Student: The target is a hydrogenase maturation protease from Thermoplasmata. What site does this 69-residue minibinder face?

Target: MNLVVFLGSNRGDDSAGHECYKKAISRINARLIFLGTDIFEIFRKYENEKKVIVVDAFYGAEDIIHLKNDEIFKLESRSEHAHYISPVEALKILNEIGFSPKELHLIGIPAKSFDKITYTDEIIEKAIKKVEEILVL

Starting binder: NLEGLSPEERRRALAALIGRLIRYFNRVVRRRLRESGPGNPFVRRRLAEARVSFRRFLGHAVARFRRSR

The two are predicted to dock like this:
């Protein structure tokens, strides 16, 4: 069985992952979990699934981002104004402490604001469709 | 401080600790950015420097963990 992990808070665009989770829960043939803001809980939840897909808001993106395996780990922090530990950085740290599924995917939903929701139903649907495509392969 | 734990249990304990530290750090950053208002370059620079230091601290902690298993 495959695992899809959704992350998010209730603040503005940071809610995109939770919105995606709510719409996906009845549609996707995989184990779906919502971990809120703590992806490190994945160590307790992981059951050696072959494919793991992480869905989160991705600040600065203009469209859905999809990174697979080493694409996640090779992505370098490029902004002098980066202030947060990003989901990419968190996945790198998880990998270093032993979280190494055979296939790891990050799906980033474009995010702009912590104060208001700017994402549309269309971009959420696009994210869910990307998850479905990954699960078929 | 990890006596009596299996290697798997040690990994989960470290992951839980790092997760708590990251959530706390990001929460403090978000609060400081809200309090200072958008576009304050001195606060933003200081927070970016803090992120670099914090990430380095986490990297050292992970490295020590990997050597001790």

Tutor: Its two helices lie across a hydrophobic patch, bordered by acidic residues and a loop carrying histidine and tyrosine. All structures and binding changes here are computed predictions, not measurements.

Student: Binder Val62 touches target Glu96 and Ile97. Does isoleucine in its place tend to improve or spoil binding?

Tutor: Neither, by prediction, so the start remains the running best. Isoleucine keeps both contacts, and its extra carbon apparently adds little.

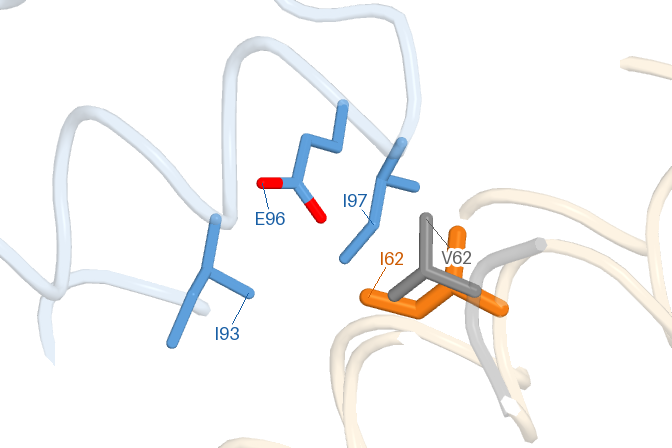
Isoleucine (orange) in place of Val62 (gray), with target Ile93, Glu96 and Ile97 (blue). Each close-up shows one of several predicted models, with close polar atoms joined by dashes; the text goes by what most predictions agree on, which may be fewer bonds.

Student: Binder Ala48 grazes target Ala82 and His83; binder Arg51 contacts that loop and pairs with target Glu89. Should I expect leucine in place of Ala48 and proline in place of Arg51 to change binding?

Tutor: Expect a change much for the worse, with no reliable pose. Proline probably disturbs the second helix and cannot form the salt bridge, though leucine may also contribute.

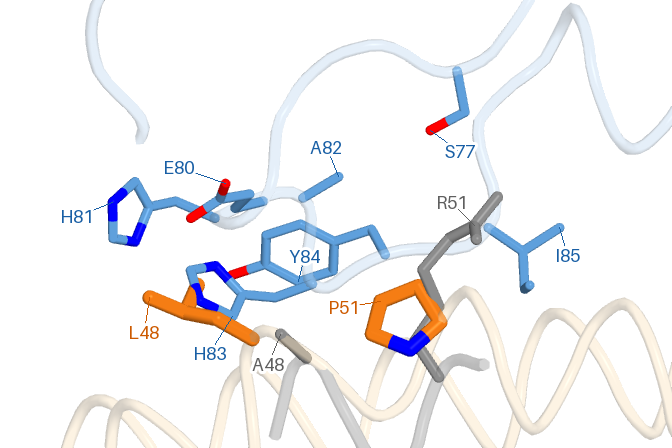
Leucine and proline in place of Ala48 and Arg51, overlaid beside target Ala82, His83 and Tyr84.

Student: Binder Ile22 rests against target Phe40 and Ile85. What does valine in its place do to the complex?

Tutor: It strengthens the modelled complex and becomes the running best. Both contacts persist, so the smaller side chain may simply fit more comfortably.

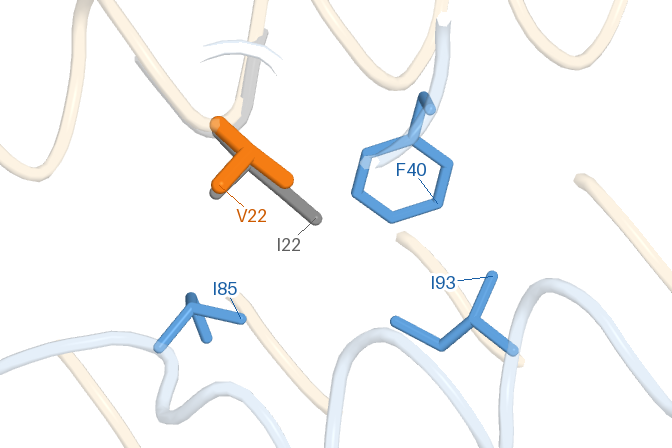
Valine in place of Ile22, with target Phe40, Ile85 and Ile93.

Student: Binder Asn26 touches target Tyr84 and hydrogen-bonds to the target's Ile85 backbone. What's the likely effect of aspartate in its place?

Tutor: A predicted loss in binding. The pose shifts, leaving aspartate without a steady partner, plausibly because it lacks the amide's hydrogen-bond donor.

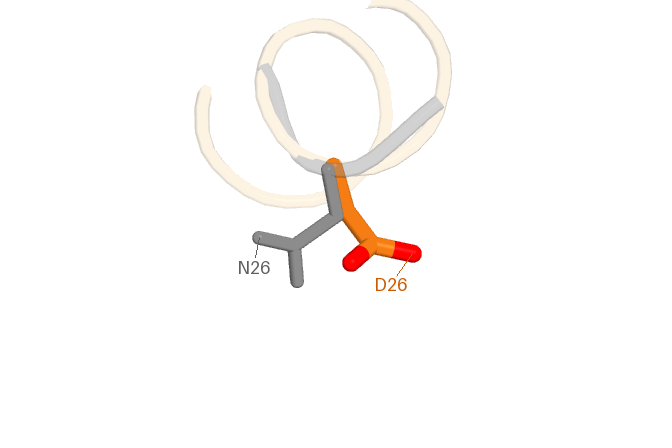
Aspartate in place of Asn26.

Student: Binder Gly19 skims target Asp38 and Phe40, and binder Arg30 meets target Phe114. Does tyrosine in place of each disrupt association?

Tutor: Yes, severely in the prediction, which finds no dependable pose. A ring may not fit where glycine sits, but this variant cannot separate the edits.

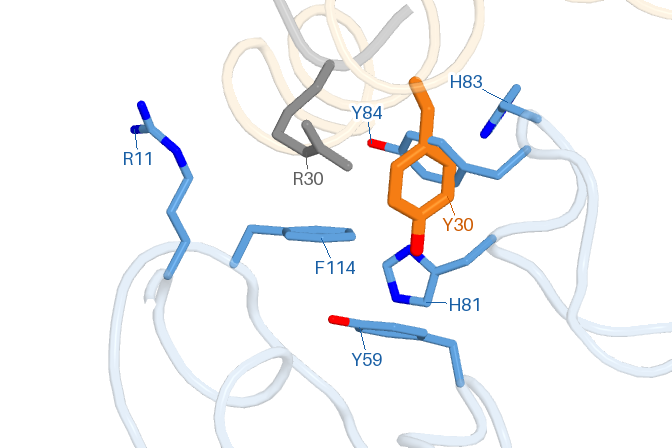
Tyrosine in place of Arg30, overlaid beside target Arg11, Tyr84 and Phe114.

Student: Binder Ser36 and Arg69 have no steady target contact. Say whether alanine in place of Ser36 with glutamine in place of Arg69 raises binding.

Tutor: It does, as computed, and both edits join the running best. Neither new residue engages the target, so contacts don't explain the gain.

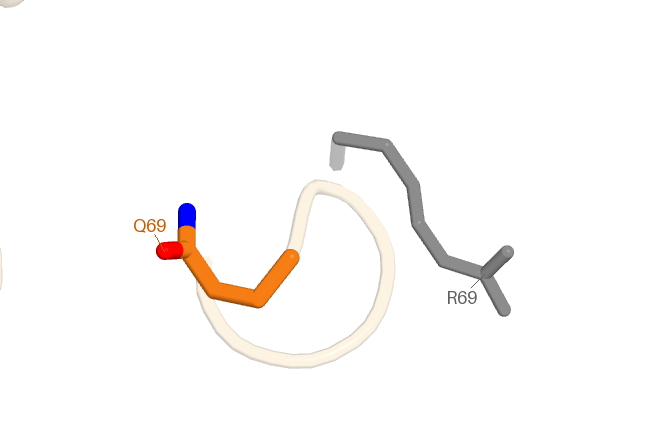
Glutamine in place of Arg69.

Student: Does isoleucine in place of Ala48, which brushes target Ala82 and His83, improve or spoil binding?

Tutor: It badly spoils predicted binding. The binder sits differently, and isoleucine finds no lasting contact. Space beside that loop seems too tight for it.

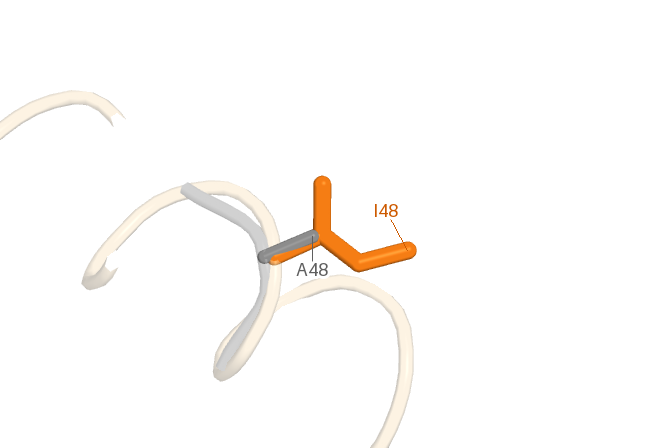
Isoleucine in place of Ala48.

Student: Binder Arg12 lightly touches target Phe43 and Arg44. Should methionine in its place leave binding intact, or change it?

Tutor: Expect it intact, with the running best unchanged. Methionine leans on target Arg44, suggesting that positive charge is dispensable at this binder position.

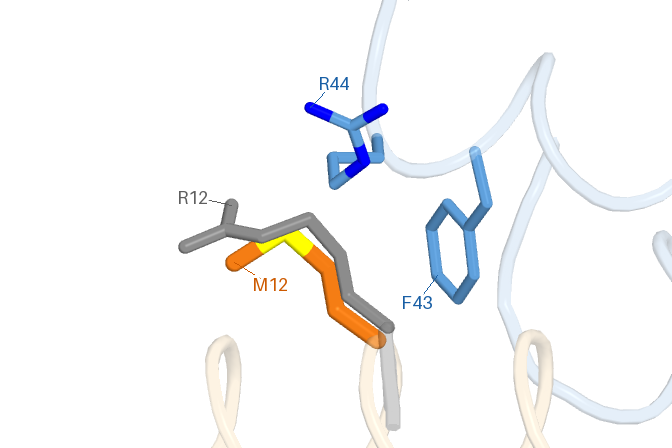
Methionine in place of Arg12, with target Phe43 and Arg44.

Student: What does arginine in place of Gly19, beside target Asp38 and Phe40, do to the strength of the complex?

Tutor: It greatly weakens the modelled complex. The pose changes and arginine holds no steady contact. Its bulk probably outweighs any attraction to the target's aspartate.

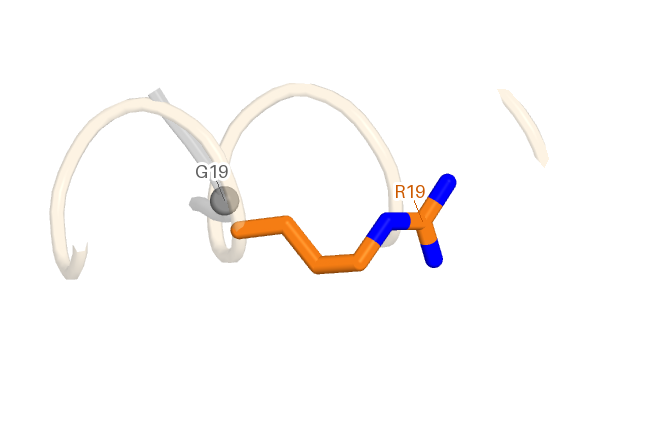
Arginine in place of Gly19.

Student: Binder Leu14 touches target Ile97; binder Arg30 lies against target Arg11, Tyr84 and Phe114. What's the likely effect of phenylalanine in place of Leu14 and tyrosine in place of Arg30?

Tutor: A predicted gain, and both enter the running best. The rings keep those partners, while binder Phe25 and Leu47 now reach target Ile85 and His83, respectively, and some other contacts lapse. Removing repulsion with target Arg11 may help, but neither edit can claim the credit alone.

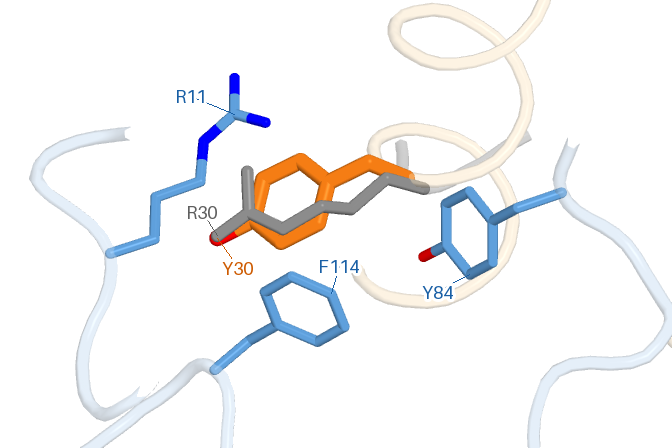
Tyrosine in place of Arg30, with target Arg11, Tyr84 and Phe114.

Student: Does leucine in place of Gly19, next to target Asp38 and Phe40, disrupt association?

Tutor: Yes, predicted association suffers greatly, and no trustworthy pose emerges. Even an uncharged side chain fares badly, suggesting that the helix passes too close to the target to admit one this large.

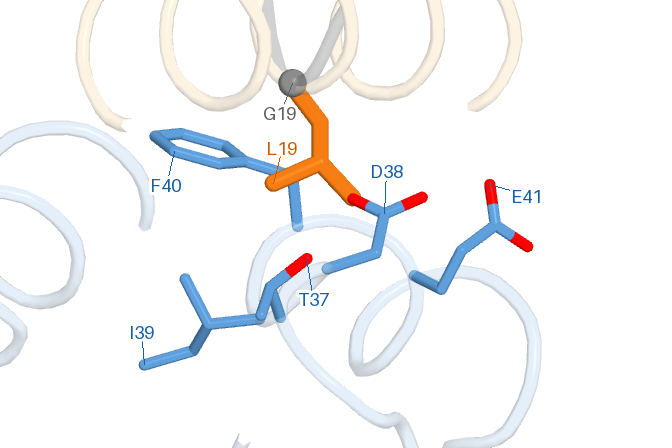
Leucine in place of Gly19, overlaid beside target Asp38 and Phe40.

Student: Binder Arg51 and Arg55 both pair with target Glu89, and Arg55 also with target Glu96. Say whether glutamate in place of Arg51 with phenylalanine in place of Arg55 raises binding.

Tutor: It doesn't; computed binding falls sharply, without a reliable pose. Together the edits remove the salt-bridging groups and add an acid that the target's glutamates probably repel.

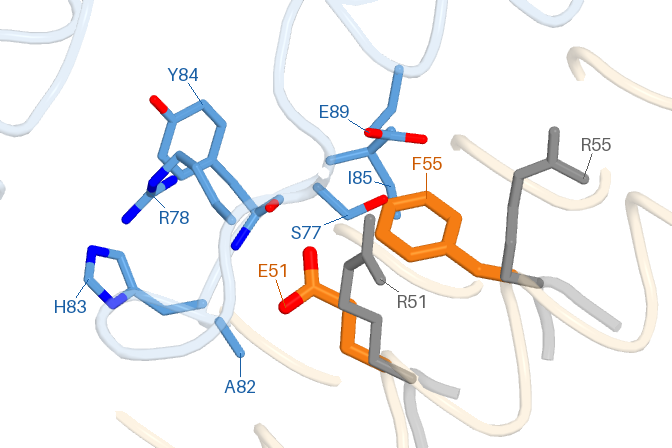
Glutamate and phenylalanine in place of Arg51 and Arg55, with target His83, Tyr84 and Glu89.

Student: Does methionine in place of Val22, which sits on target Phe40 and Ile85, tend to improve or spoil binding?

Tutor: It spoils predicted binding severely. Methionine additionally reaches target Ala90 and Ile93, but binder Arg11 and Arg12 lose contacts. The longer side chain may prop the helix away, consistent with valine outperforming isoleucine.

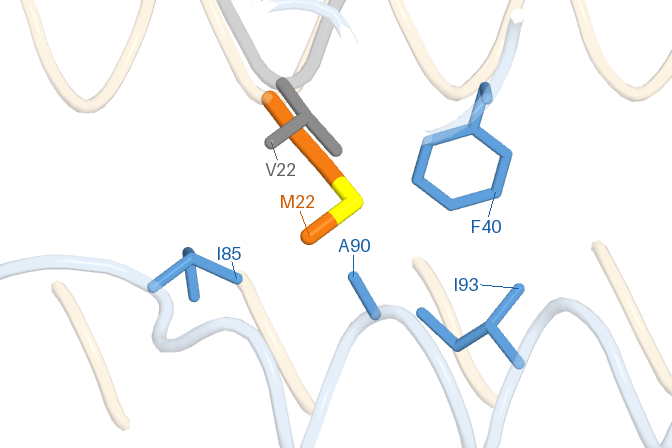
Methionine in place of Val22, with target Phe40, Ile85, Ala90 and Ile93.

Student: Binder Ala15 meets target Phe43, a helical turn from where Gly19 skims target Asp38 and Phe40. Should isoleucine in place of Ala15 and glutamine in place of Gly19 leave binding intact?

Tutor: Expect a large change for the worse, with no convincing pose. Crowding at position 19 could account for it, so isoleucine's own effect is unknown.

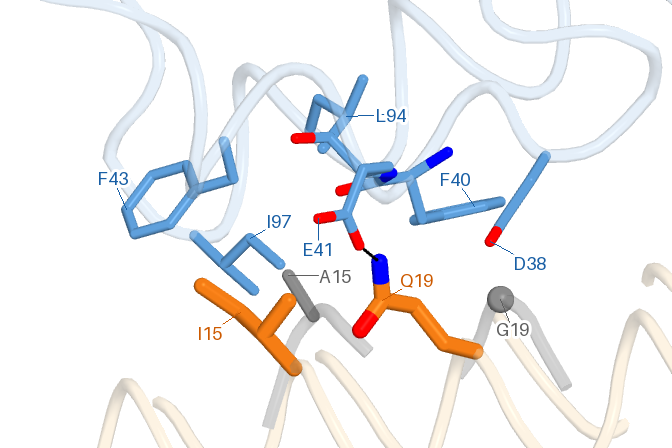
Isoleucine and glutamine in place of Ala15 and Gly19, with target Asp38, Phe40 and Phe43.

Student: Binder Val29 nestles against target His83 and Tyr84. What does alanine in its place do to the complex?

Tutor: It weakens the modelled complex. In an altered pose, alanine only grazes target Ile85. It may be too short to support the loop in this design.

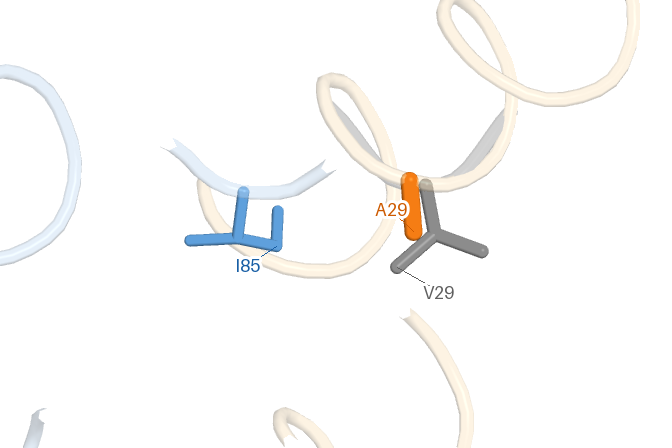
Alanine in place of Val29, overlaid beside target Ile85.

Student: Binder Arg51 hydrogen-bonds to that loop's backbone besides pairing with target Glu89. What's the likely effect of glutamine in its place, together with alanine in place of Val29?

Tutor: A large predicted loss, beyond that of alanine alone. Alanine just brushes target His83. Glutamine still bonds to the backbone but forms no salt bridge, which suggests that arginine's charge matters.

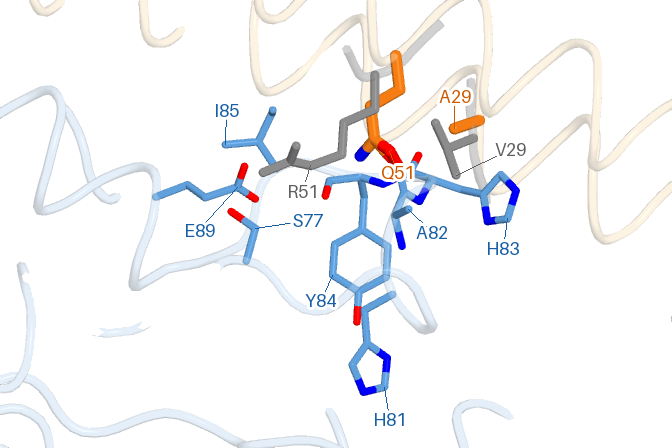
Alanine and glutamine in place of Val29 and Arg51, with target His83, Tyr84 and Glu89.

Student: Binder Tyr30 contacts target Arg11, Tyr84 and Phe114. Does arginine in its place, again with alanine in place of Val29, disrupt association?

Tutor: No, predicted association is about the same, and the running best stands. Alanine hardly reaches target His83, while arginine touches target Phe114 and forms a salt bridge with target Asp14. That bridge may offset the lost valine packing, so these neighbors seem interdependent.

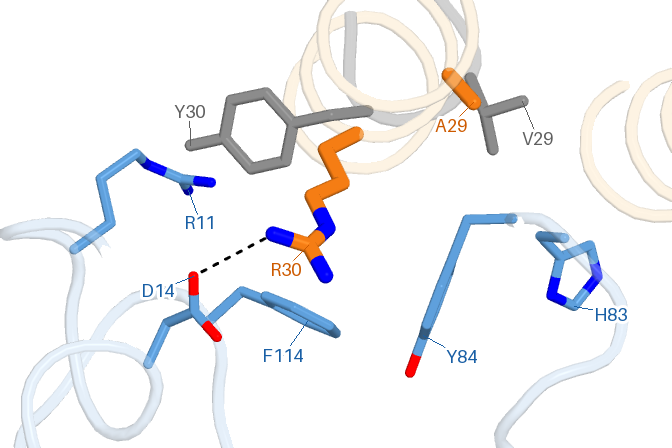
Alanine and arginine in place of Val29 and Tyr30, with target Asp14, His83 and Phe114.

Student: Binder Glu8 has no steady partner; binder Arg23 touches target Thr37 and pairs with target Asp38. Say whether tryptophan in place of Glu8 with aspartate in place of Arg23 raises binding.

Tutor: It doesn't; it lowers computed binding. The pose moves, and neither new residue holds onto the target. Reversing the charge opposite target Asp38 is the likelier cause, though it isn't isolated.

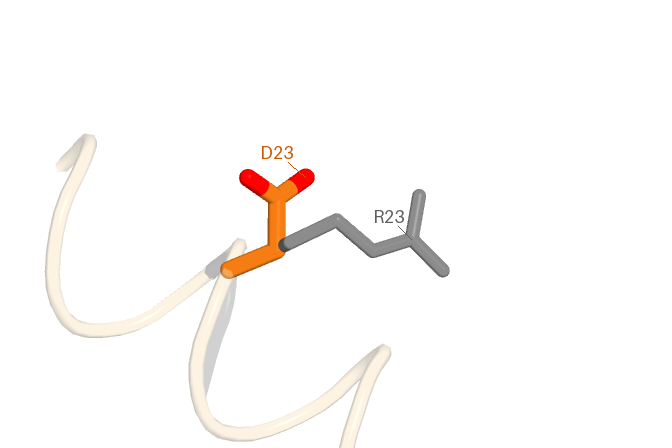
Aspartate in place of Arg23.

Student: Does methionine in place of Leu58, which just reaches target Ile93, improve or spoil binding?

Tutor: It is predicted to spoil it. Methionine presses against target Ile85 and Ile93, but binder Arg55 loses contact with the latter, perhaps through crowding.

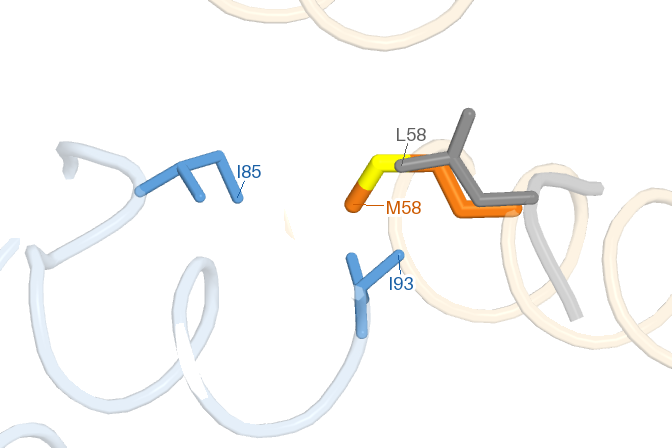
Methionine in place of Leu58, with target Ile85 and Ile93.

Student: Which design is best overall?

Tutor: The one with phenylalanine in place of Leu14, valine in place of Ile22, tyrosine in place of Arg30, alanine in place of Ser36 and glutamine in place of Arg69. Its predicted binding is far better than the start's, with a confidently modelled interface.

Final binder: NLEGLSPEERRRAFAALIGRLVRYFNRVVYRRLREAGPGNPFVRRRLAEARVSFRRFLGHAVARFRRSQ

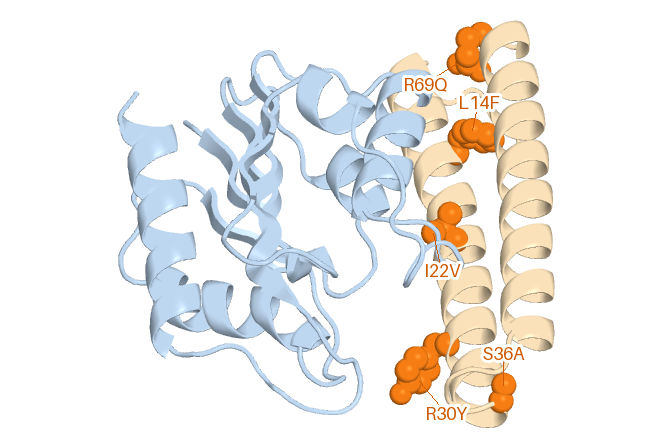
The final complex, with the target pale blue, the binder pale orange and side chains that differ from the start as orange spheres.

Student: So what does this target want from a binder?

Tutor: The predictions favor small binder residues where the helices approach closely: glycine at 19, valine at 22 and alanine at 48. Around them, binder Phe14, Ile18, Phe25, Phe54 and Val62 cover the hydrophobic surface formed by target Phe40, Ile85 and Ile97.

They also favor binder arginines at 23, 51 and 55, facing target Asp38, Glu89 and Glu96, and an asparagine at 26 to bond with the target's Ile85 backbone. Binder Val29 and Tyr30 suit the region around target Tyr84, although alanine paired with arginine does about as well.

By these predictions, avoid bulk at binder positions 19, 22 and 48, methionine at 58, aspartate at 26, and neutralizing or reversing the charges opposite the target's acids. A side chain that touches more of the target can still fit less well.